# A minibinder against a GAF domain-containing protein from Actinomycetes

Target sequence: MRSRDDAVPRGAGPERALTLGVCGIGGRLHPAPDSLEDALTKADAQAGIRLAWRIERFAKAPVGAFVWTKDVDGLTYLGRIIGPWTYDADPAADAVDLVHVRACRWLPEPVADAVVPADVQASFGRGGRNWQRIRAASVSAPTQAVWDAAAEA

Starting binder: MSEEQEELEAEWYAPYKAFMLENRPFFEAIEEKYGFDITEPNDEEDAEQILSLMAEDKDDPRAVELLRGLRDFAAYYERHFLQ

The predicted pose of the binder on its target:
Amino acid sequence: MRSRDDAVPRGAGPERALTLGVCGIGGRLHPAPDSLEDALTKADAQAGIRLAWRIERFAKAPVGAFVWTKDVDGLTYLGRIIGPWTYDADPAADAVDLVHVRACRWLPEPVADAVVPADVQASFGRGGRNWQRIRAASVSAPTQAVWDAAAEA
Amino acid sequence: MSEEQEELEAEWYAPYKAFMLENRPFFEAIEEKYGFDITEPNDEEDAEQILSLMAEDKDDPRAVELLRGLRDFAAYYERHFLQ
Repeated sequence: MRSRDDAVPRGAGPERALTLGVCGIGGRLHPAPDSLEDALTKADAQAGIRLAWRIERFAKAPVGAFVWTKDVDGLTYLGRIIGPWTYDADPAADAVDLVHVRACRWLPEPVADAVVPADVQASFGRGGRNWQRIRAASVSAPTQAVWDAAAEA
Repeated sequence: MSEEQEELEAEWYAPYKAFMLENRPFFEAIEEKYGFDITEPNDEEDAEQILSLMAEDKDDPRAVELLRGLRDFAAYYERHFLQ
């Protein structure tokens, strides 16, 4: 099952995320959930088990987990999760399908393509979105290096 | 969607959900090893490629069963609910 809304312009979600200092995923739920447990139940009922797993994984990602995204101009940004999962019921969030969110500290400058990990670039080439789990060592170590380099600049 | 169509979809969903839940630990193991996320729609191609490799090159019966199951559930859904 594919959960992305093709009517939403590519980059609209990431643009909102970068503007508001959040990261997130899509998966509109009706009515808006009042807790993570409610969100998981509604996701299973309204969209299916894969969305429920995705929300659960996003909510359980540790504080400090890295997030890569691209803005509307194709510039790549790196950030870190700094807050808990919430559901953003604002009509503006619904419009771009960025409704499951966590506060995120974004590096202020875009990351040069040459230093973006290859697997992250490959994921973007497949149509990757706001949040991509970073689980492989081949991505985690290079991502940490990018972050550490930005802190020294 | 008619009431009959909704009932048929629910009857499809129950075994699909059970299949996904039963095999979640295996999916999680290969996700961790190969660095993809089966819940991410754009990573499905990588999951299928890895399962195909395990089924063909490594003769792994679990990978054969999982790949067949994923394809069968998707094909049934496409044939019966997306027309």

None of these binders has been made or assayed, and all structures and binding outcomes are computed predictions.

## The binder's central loop and flanking helices

The first mutant is Glu40→Trp, and the modelled interface deteriorates. In the binder's central loop, Glu40 forms a salt bridge with target Arg54, whereas tryptophan only grazes target Met1 and the binder settles differently. Giving up a charge pair for a ring with little to rest against probably explains the loss.

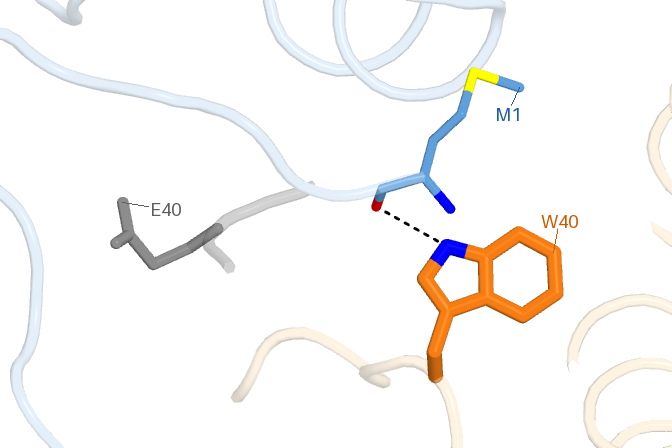
Glu40→Trp near target Met1, with the old binder overlaid on the new pose; in close-ups the old side chain is gray, the new one orange and target residues blue. Each close-up shows one of several predicted models, with close polar atoms joined by dashes; the description keeps to bonds found in a majority of the models.

With Tyr16→Ile + Thr39→Val, the modelled interface deteriorates severely, and no reliable binding arrangement emerges. In the incumbent, the best design so far, Tyr16 of helix 1 only brushes target Ile49 and Arg50, while loop residue Thr39 lies against target Trp53, Arg54 and Arg57. Each substitution removes a hydroxyl, and the first also a ring, but their effects cannot be separated.

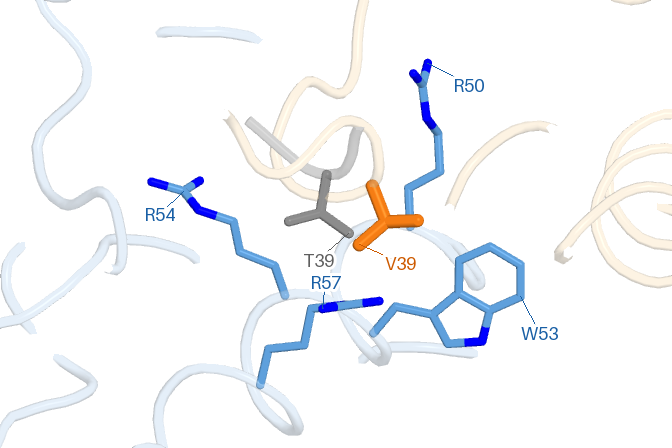
Thr39→Val with target Arg50, Trp53, Arg54 and Arg57.

Met20→Arg + Glu44→Leu also makes the modelled interface deteriorate sharply, leaving its placement uncertain. Binder Met20 normally covers target Ile49 and Trp53, and binder Glu44, in helix 2, pairs with target Arg50. Putting charge on a hydrophobic patch or deleting the salt bridge could each be responsible.

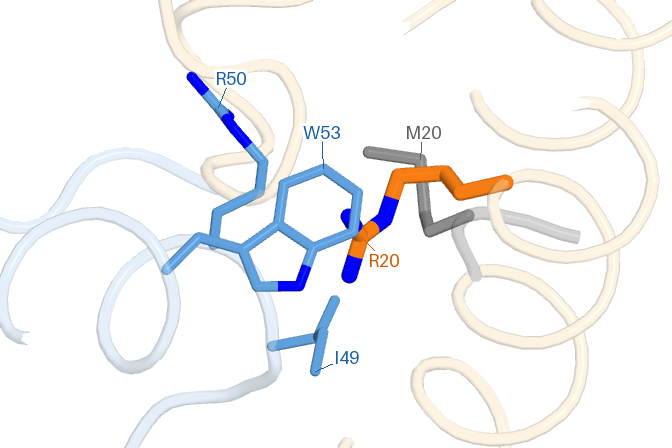
Met20→Arg, overlaid on the earlier design's pose, with target Ile49, Arg50 and Trp53.

Asn42→Asp + Asp46→Leu leaves the modelled interface essentially unchanged. Binder Asn42 gives up hydrogen bonds to target Arg126 and Gly127, position 46 loses its salt bridge to that arginine, and both new residues merely skim target Arg50. Other charge pairs break too, but binder Asp43 switches to Arg50 and binder Leu21 reaches target Ile49, perhaps compensating. The incumbent stays.

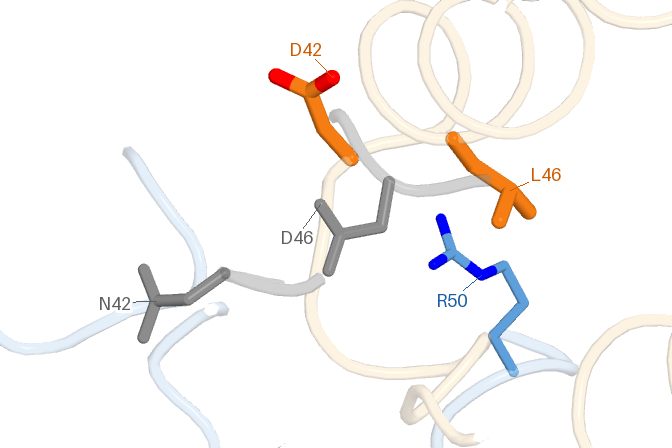
Asn42→Asp + Asp46→Leu near target Arg50, with the old binder overlaid on the new pose.

## Along helix 1 and into the loop

On introducing Glu6→Ala, the modelled interface improves. Neither side chain, near the start of binder helix 1, makes lasting contact with the target, so contacts do not explain the gain. Alanine's preference for helices may contribute. This mutant becomes the incumbent.

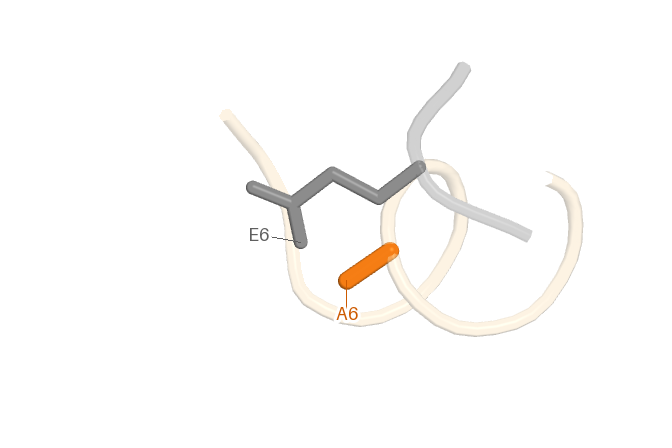
Glu6→Ala, with no target residue near enough to draw.

Glu28→Asp + Thr39→Trp follows, and the modelled interface deteriorates. The shorter acid at binder position 28 still pairs with target Arg57. Tryptophan at 39 keeps target Trp53 and Arg57 but loses Arg54, and neighbouring binder Ile38 leaves Trp53. The large ring may fit the loop poorly, though it is not tested alone.

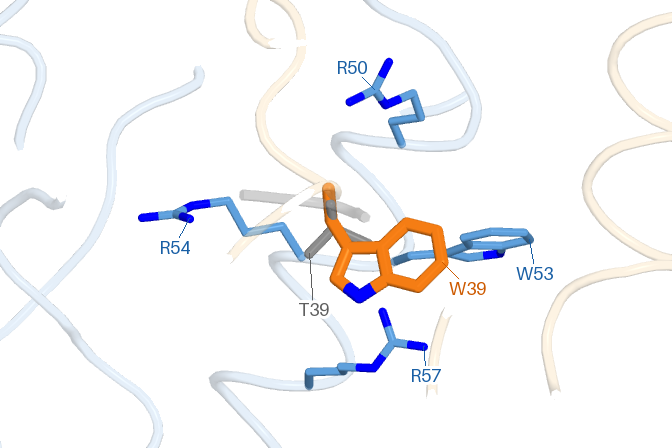
Thr39→Trp with target Arg50, Trp53, Arg54 and Arg57.

Under Tyr16→Asn, the modelled interface deteriorates greatly. The binder's light touch on target Ile49 and Arg50 from this position disappears, and binder Tyr13 no longer rests against target Asp44. So little direct contact is lost that Tyr16 may matter mainly as a support for helix 1, which would also fit the earlier mutant containing isoleucine here.

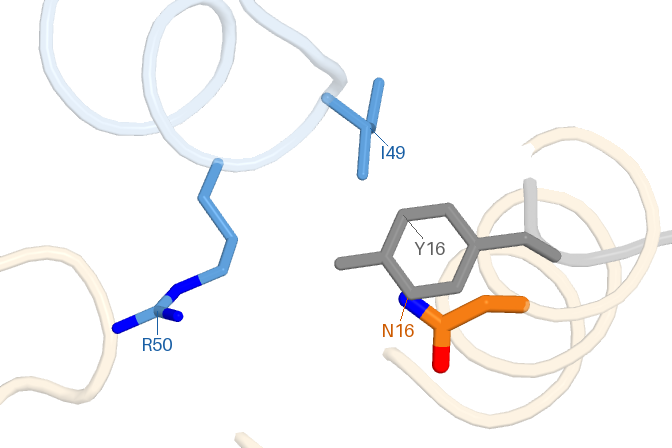
Tyr16→Asn with target Ile49 and Arg50.

For Met20→Leu + Arg24→Phe, the modelled interface again deteriorates heavily. Leucine at binder position 20 only grazes the target's Ile49 and Trp53, which methionine covers. Phenylalanine at 24 keeps Trp53 and removes a positive charge near target Arg57, but forfeits the salt bridge to target Glu56. Hydrophobicity alone seems insufficient here, and reach, charge pairing or both may count.

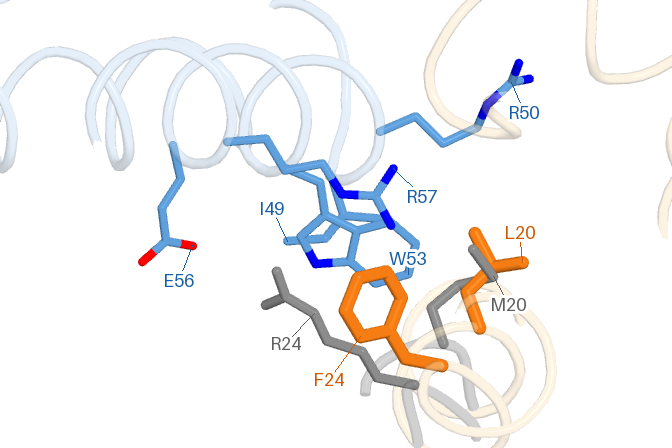
Met20→Leu + Arg24→Phe with target Ile49, Arg50, Trp53, Glu56 and Arg57.

## Around target Arg126, Asp44 and Arg135

With Asp43→Leu + Asp46→His, the modelled interface improves greatly. Both aspartates, in binder helix 2, had formed salt bridges with target Arg126. Now His46 lies against that arginine, and Leu43 lightly touches it and target Arg50. As the binder repositions, its Glu40 takes over the salt bridge to Arg126, its Gln49 adds a hydrogen bond there, and its Leu21 meets target Ile49.

Arginine's flat guanidinium group can stack against a ring as well as pair with an acid, so a mixed environment may suit it better than a cluster of carboxylates. Neither substitution can be credited alone, and both join Ala6 in the new incumbent.

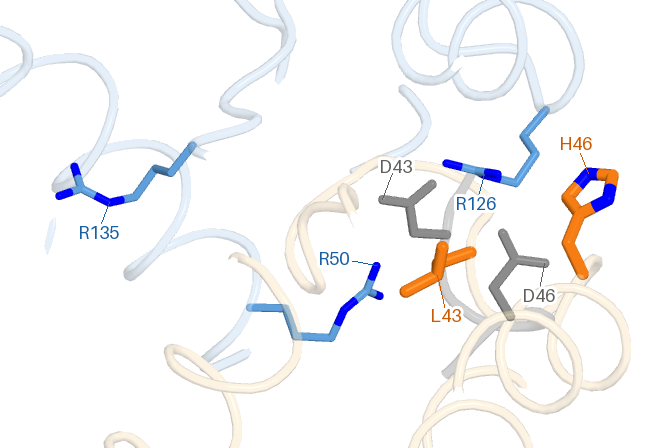
Asp43→Leu + Asp46→His with target Arg50, Arg126 and Arg135.

Tyr13→Asp + Leu21→Asp causes the modelled interface to deteriorate sharply. Binder Tyr13 lies over target Asp44 and Gly48, hydrogen bonding to Asp44 and the backbone of target Ile49, and aspartate keeps none of this. At binder position 21, firm contact with Ile49 fades to a graze. Short acids are probably poor partners for a hydrophobic patch with an acidic neighbour.

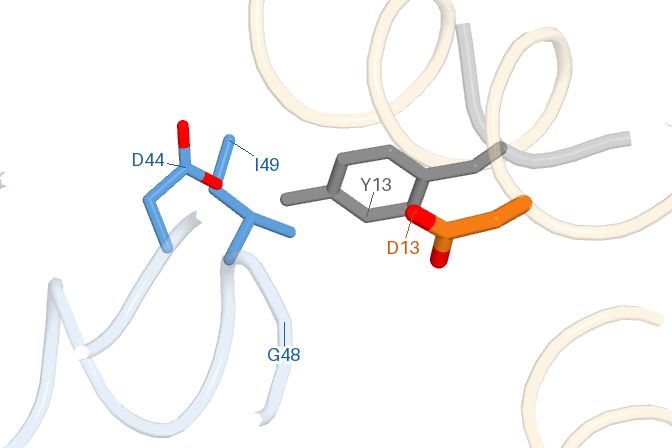
Tyr13→Asp with target Asp44, Gly48 and Ile49.

The modelled interface also deteriorates with Glu40→Gly + Leu82→Phe. Glycine preserves the loop's backbone hydrogen bond to target Arg50, but loses the glutamate's bonds to target Ser123 and Arg126. Binder Gln49 and Ile50 also stop nestling against Arg126. Position 82, in the binder's tail, has no persistent contact either way, making the missing glutamate the likelier, though unproven, cause.

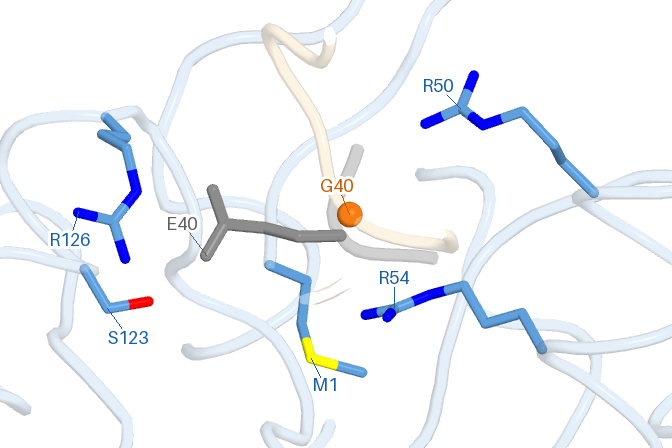
Glu40→Gly with target Met1, Arg50, Arg54, Ser123 and Arg126.

Next is Tyr13→Leu + Leu21→Ser, where the modelled interface deteriorates. Leucine at binder position 13 recovers none of tyrosine's contacts around target Asp44, and serine at 21 only brushes target Ile49 and Trp53. The loss is milder than with aspartates at these positions, suggesting that lost contacts hurt and added negative charge hurts further.

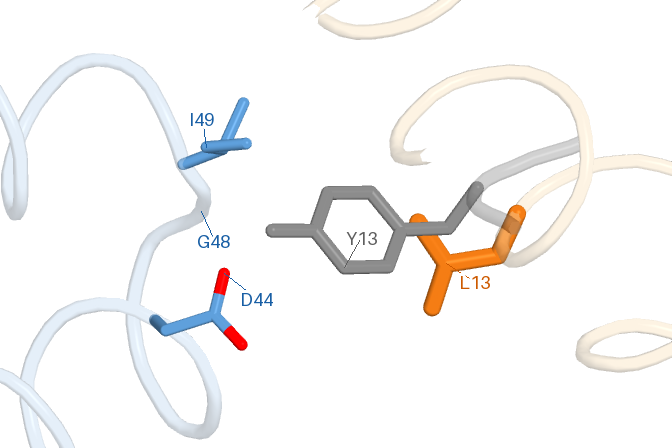
Tyr13→Leu with target Asp44, Gly48 and Ile49.

When Glu32→Tyr + His46→Glu is introduced, the modelled interface deteriorates markedly. Tyrosine in binder helix 1 keeps contact with target Arg135 and adds Ala136. Binder Glu46 forms a salt bridge with target Arg126, but binder Glu40 abandons that arginine for target Arg54. An acid at 46 may compete with Glu40, consistent with the earlier aspartate, although the tyrosine could also be costly.

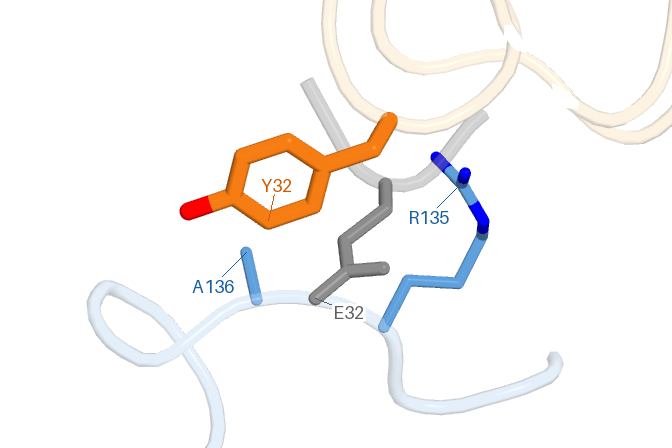
Glu32→Tyr with target Arg135 and Ala136.

Glu31→Asp makes the modelled interface deteriorate steeply. Shortened by one methylene, this helix 1 acid keeps target Arg57 but exchanges target Arg133 for Arg135. Further away, binder Glu40 loses its salt bridge to target Arg126, and binder Gln49 lets go of the same residue. Glutamate's length may help keep the two proteins aligned.

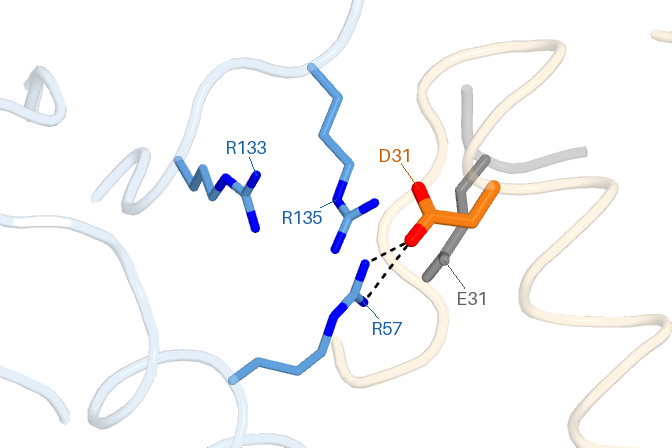
Glu31→Asp with target Arg57, Arg133 and Arg135.

With Glu40→Tyr, the modelled interface deteriorates by a wide margin. The binder's tyrosine touches target Arg126, Gly128 and Gln132 and hydrogen bonds to the backbone of the first two. However, the salt bridge to Arg126 and the hydrogen bond to target Ser123 disappear. Together with the tryptophan and glycine mutants, this suggests that the loop needs the carboxylate more than extra surface.

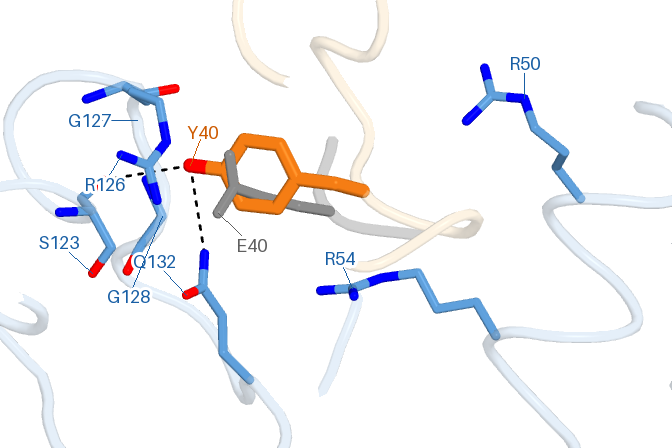
Glu40→Tyr with target Arg50, Arg54, Ser123, Arg126, Gly127, Gly128 and Gln132.

## Helix 3, the tail and the face opposite target Arg57

For Glu78→Leu, the modelled interface deteriorates strongly. Neither residue in binder helix 3 holds a contact with the target, yet binder Phe73 loses target Gly48 and binder Gln49 loosens from target Arg126. The effect appears indirect, and the contacts do not reveal its cause.

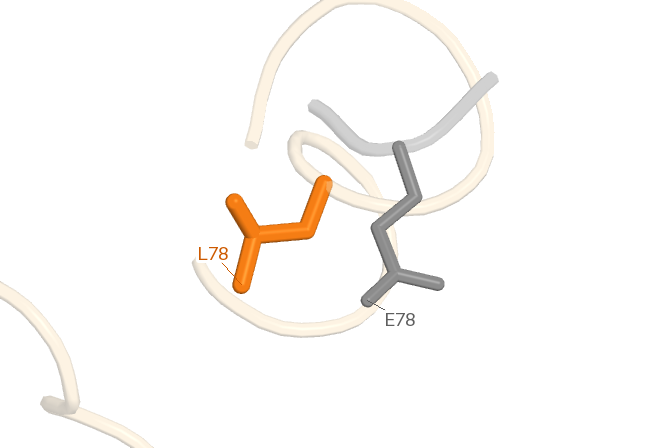
Glu78→Leu, with the old binder overlaid on the new pose and no target residue near enough to draw.

Phe73→Leu leads the modelled interface to deteriorate. The ring on binder helix 3 rests on target Ala47 and Gly48, while leucine makes no lasting contact. Such small target residues leave the backbone accessible, and a broad aromatic face probably covers it better.

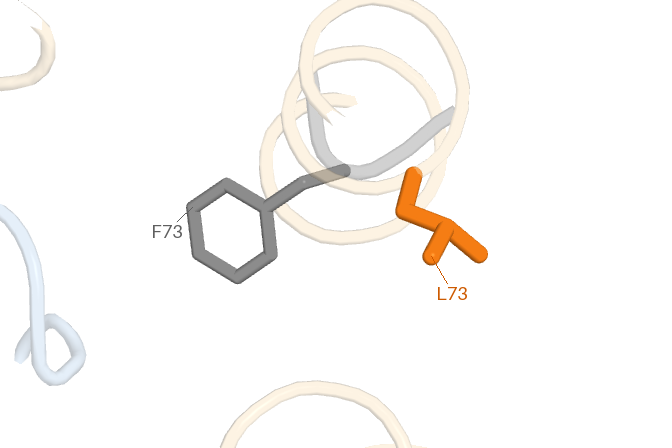
Phe73→Leu, with the old binder overlaid on the new pose and no target residue near enough to draw.

With Leu82→Trp, the modelled interface likewise deteriorates. The binder's tail gains a contact with target Arg4 that leucine lacks, so the contacts do not account for the decline. As in the mutant containing phenylalanine here, a larger ring brings no evident benefit.

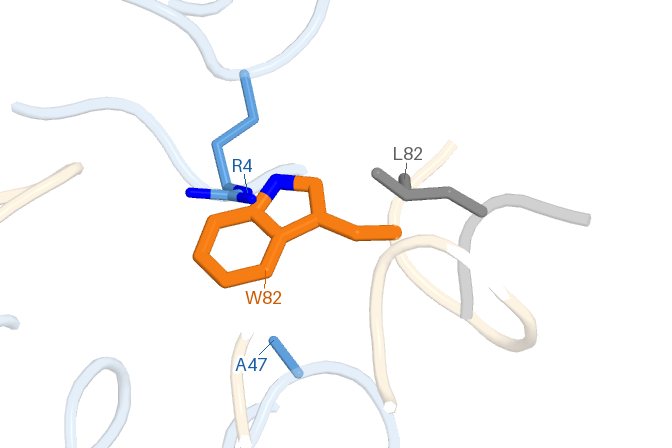
Leu82→Trp with target Arg4 and Ala47.

Glu28→Lys sees the modelled interface deteriorate substantially. The salt bridge from binder helix 1 to target Arg57 vanishes, lysine finds no replacement partner, and binder Glu31 loses target Arg133. Repulsion from this arginine-rich surface is a plausible cause, since the earlier aspartate at 28 keeps the bridge.

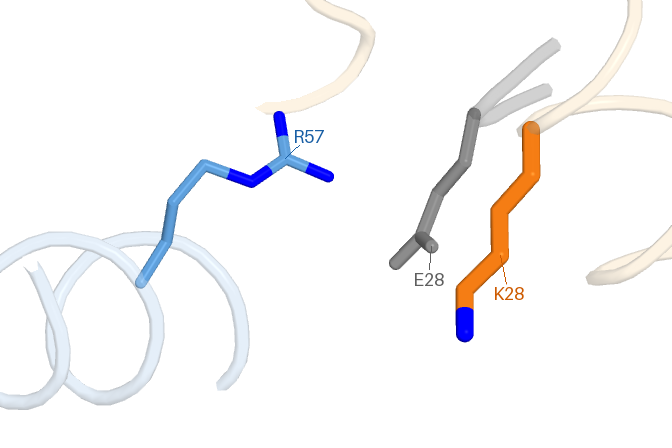
Glu28→Lys with target Arg57.

## What the target wants from a binder

The best design overall carries Glu6→Ala + Asp43→Leu + Asp46→His. Its modelled interface is greatly improved over the start and is predicted with confidence.

Final binder: MSEEQAELEAEWYAPYKAFMLENRPFFEAIEEKYGFDITEPNLEEHAEQILSLMAEDKDDPRAVELLRGLRDFAAYYERHFLQ

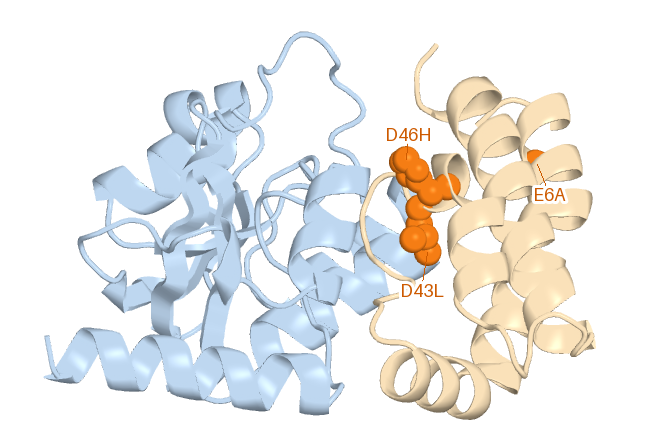
The whole final complex, with the target pale blue, the binder pale orange and side chains that differ from the start as orange spheres.

The predictions favor hydrophobic cover over target Ala47, Gly48, Ile49 and Trp53. The binder supplies a hydrogen-bonding aromatic at Tyr13, a long flexible chain at Met20, an aliphatic one at Leu21 and a flat ring at Phe73, with Tyr16 apparently in support. At the edges, binder Lys17 and Arg24 pair with target Asp44 and Glu56. The evidence for positions 13, 20, 21 and 24 comes from paired substitutions, and Lys17 is never varied.

Across the target's arginines, the predictions favor precisely placed acids: binder Glu28 for Arg57, a full-length Glu31 for Arg57 and Arg133, Asp37 for Arg54 and Arg57, and Glu44 for Arg50. Compact binder Thr39 sits against target Trp53, Arg54 and Arg57. Target Arg126 is best served by binder Glu40, accompanied by His46, Gln49 and Ile50, with leucine at binder position 43.

The predictions disfavor crowding acids around target Arg126, putting charge on the hydrophobic patch, placing a positive residue at binder position 28, and adding aromatic bulk at binder positions 40 or 82. Residues away from the target also deserve care, since alanine is preferred to glutamate at binder position 6, and glutamate to leucine at 78.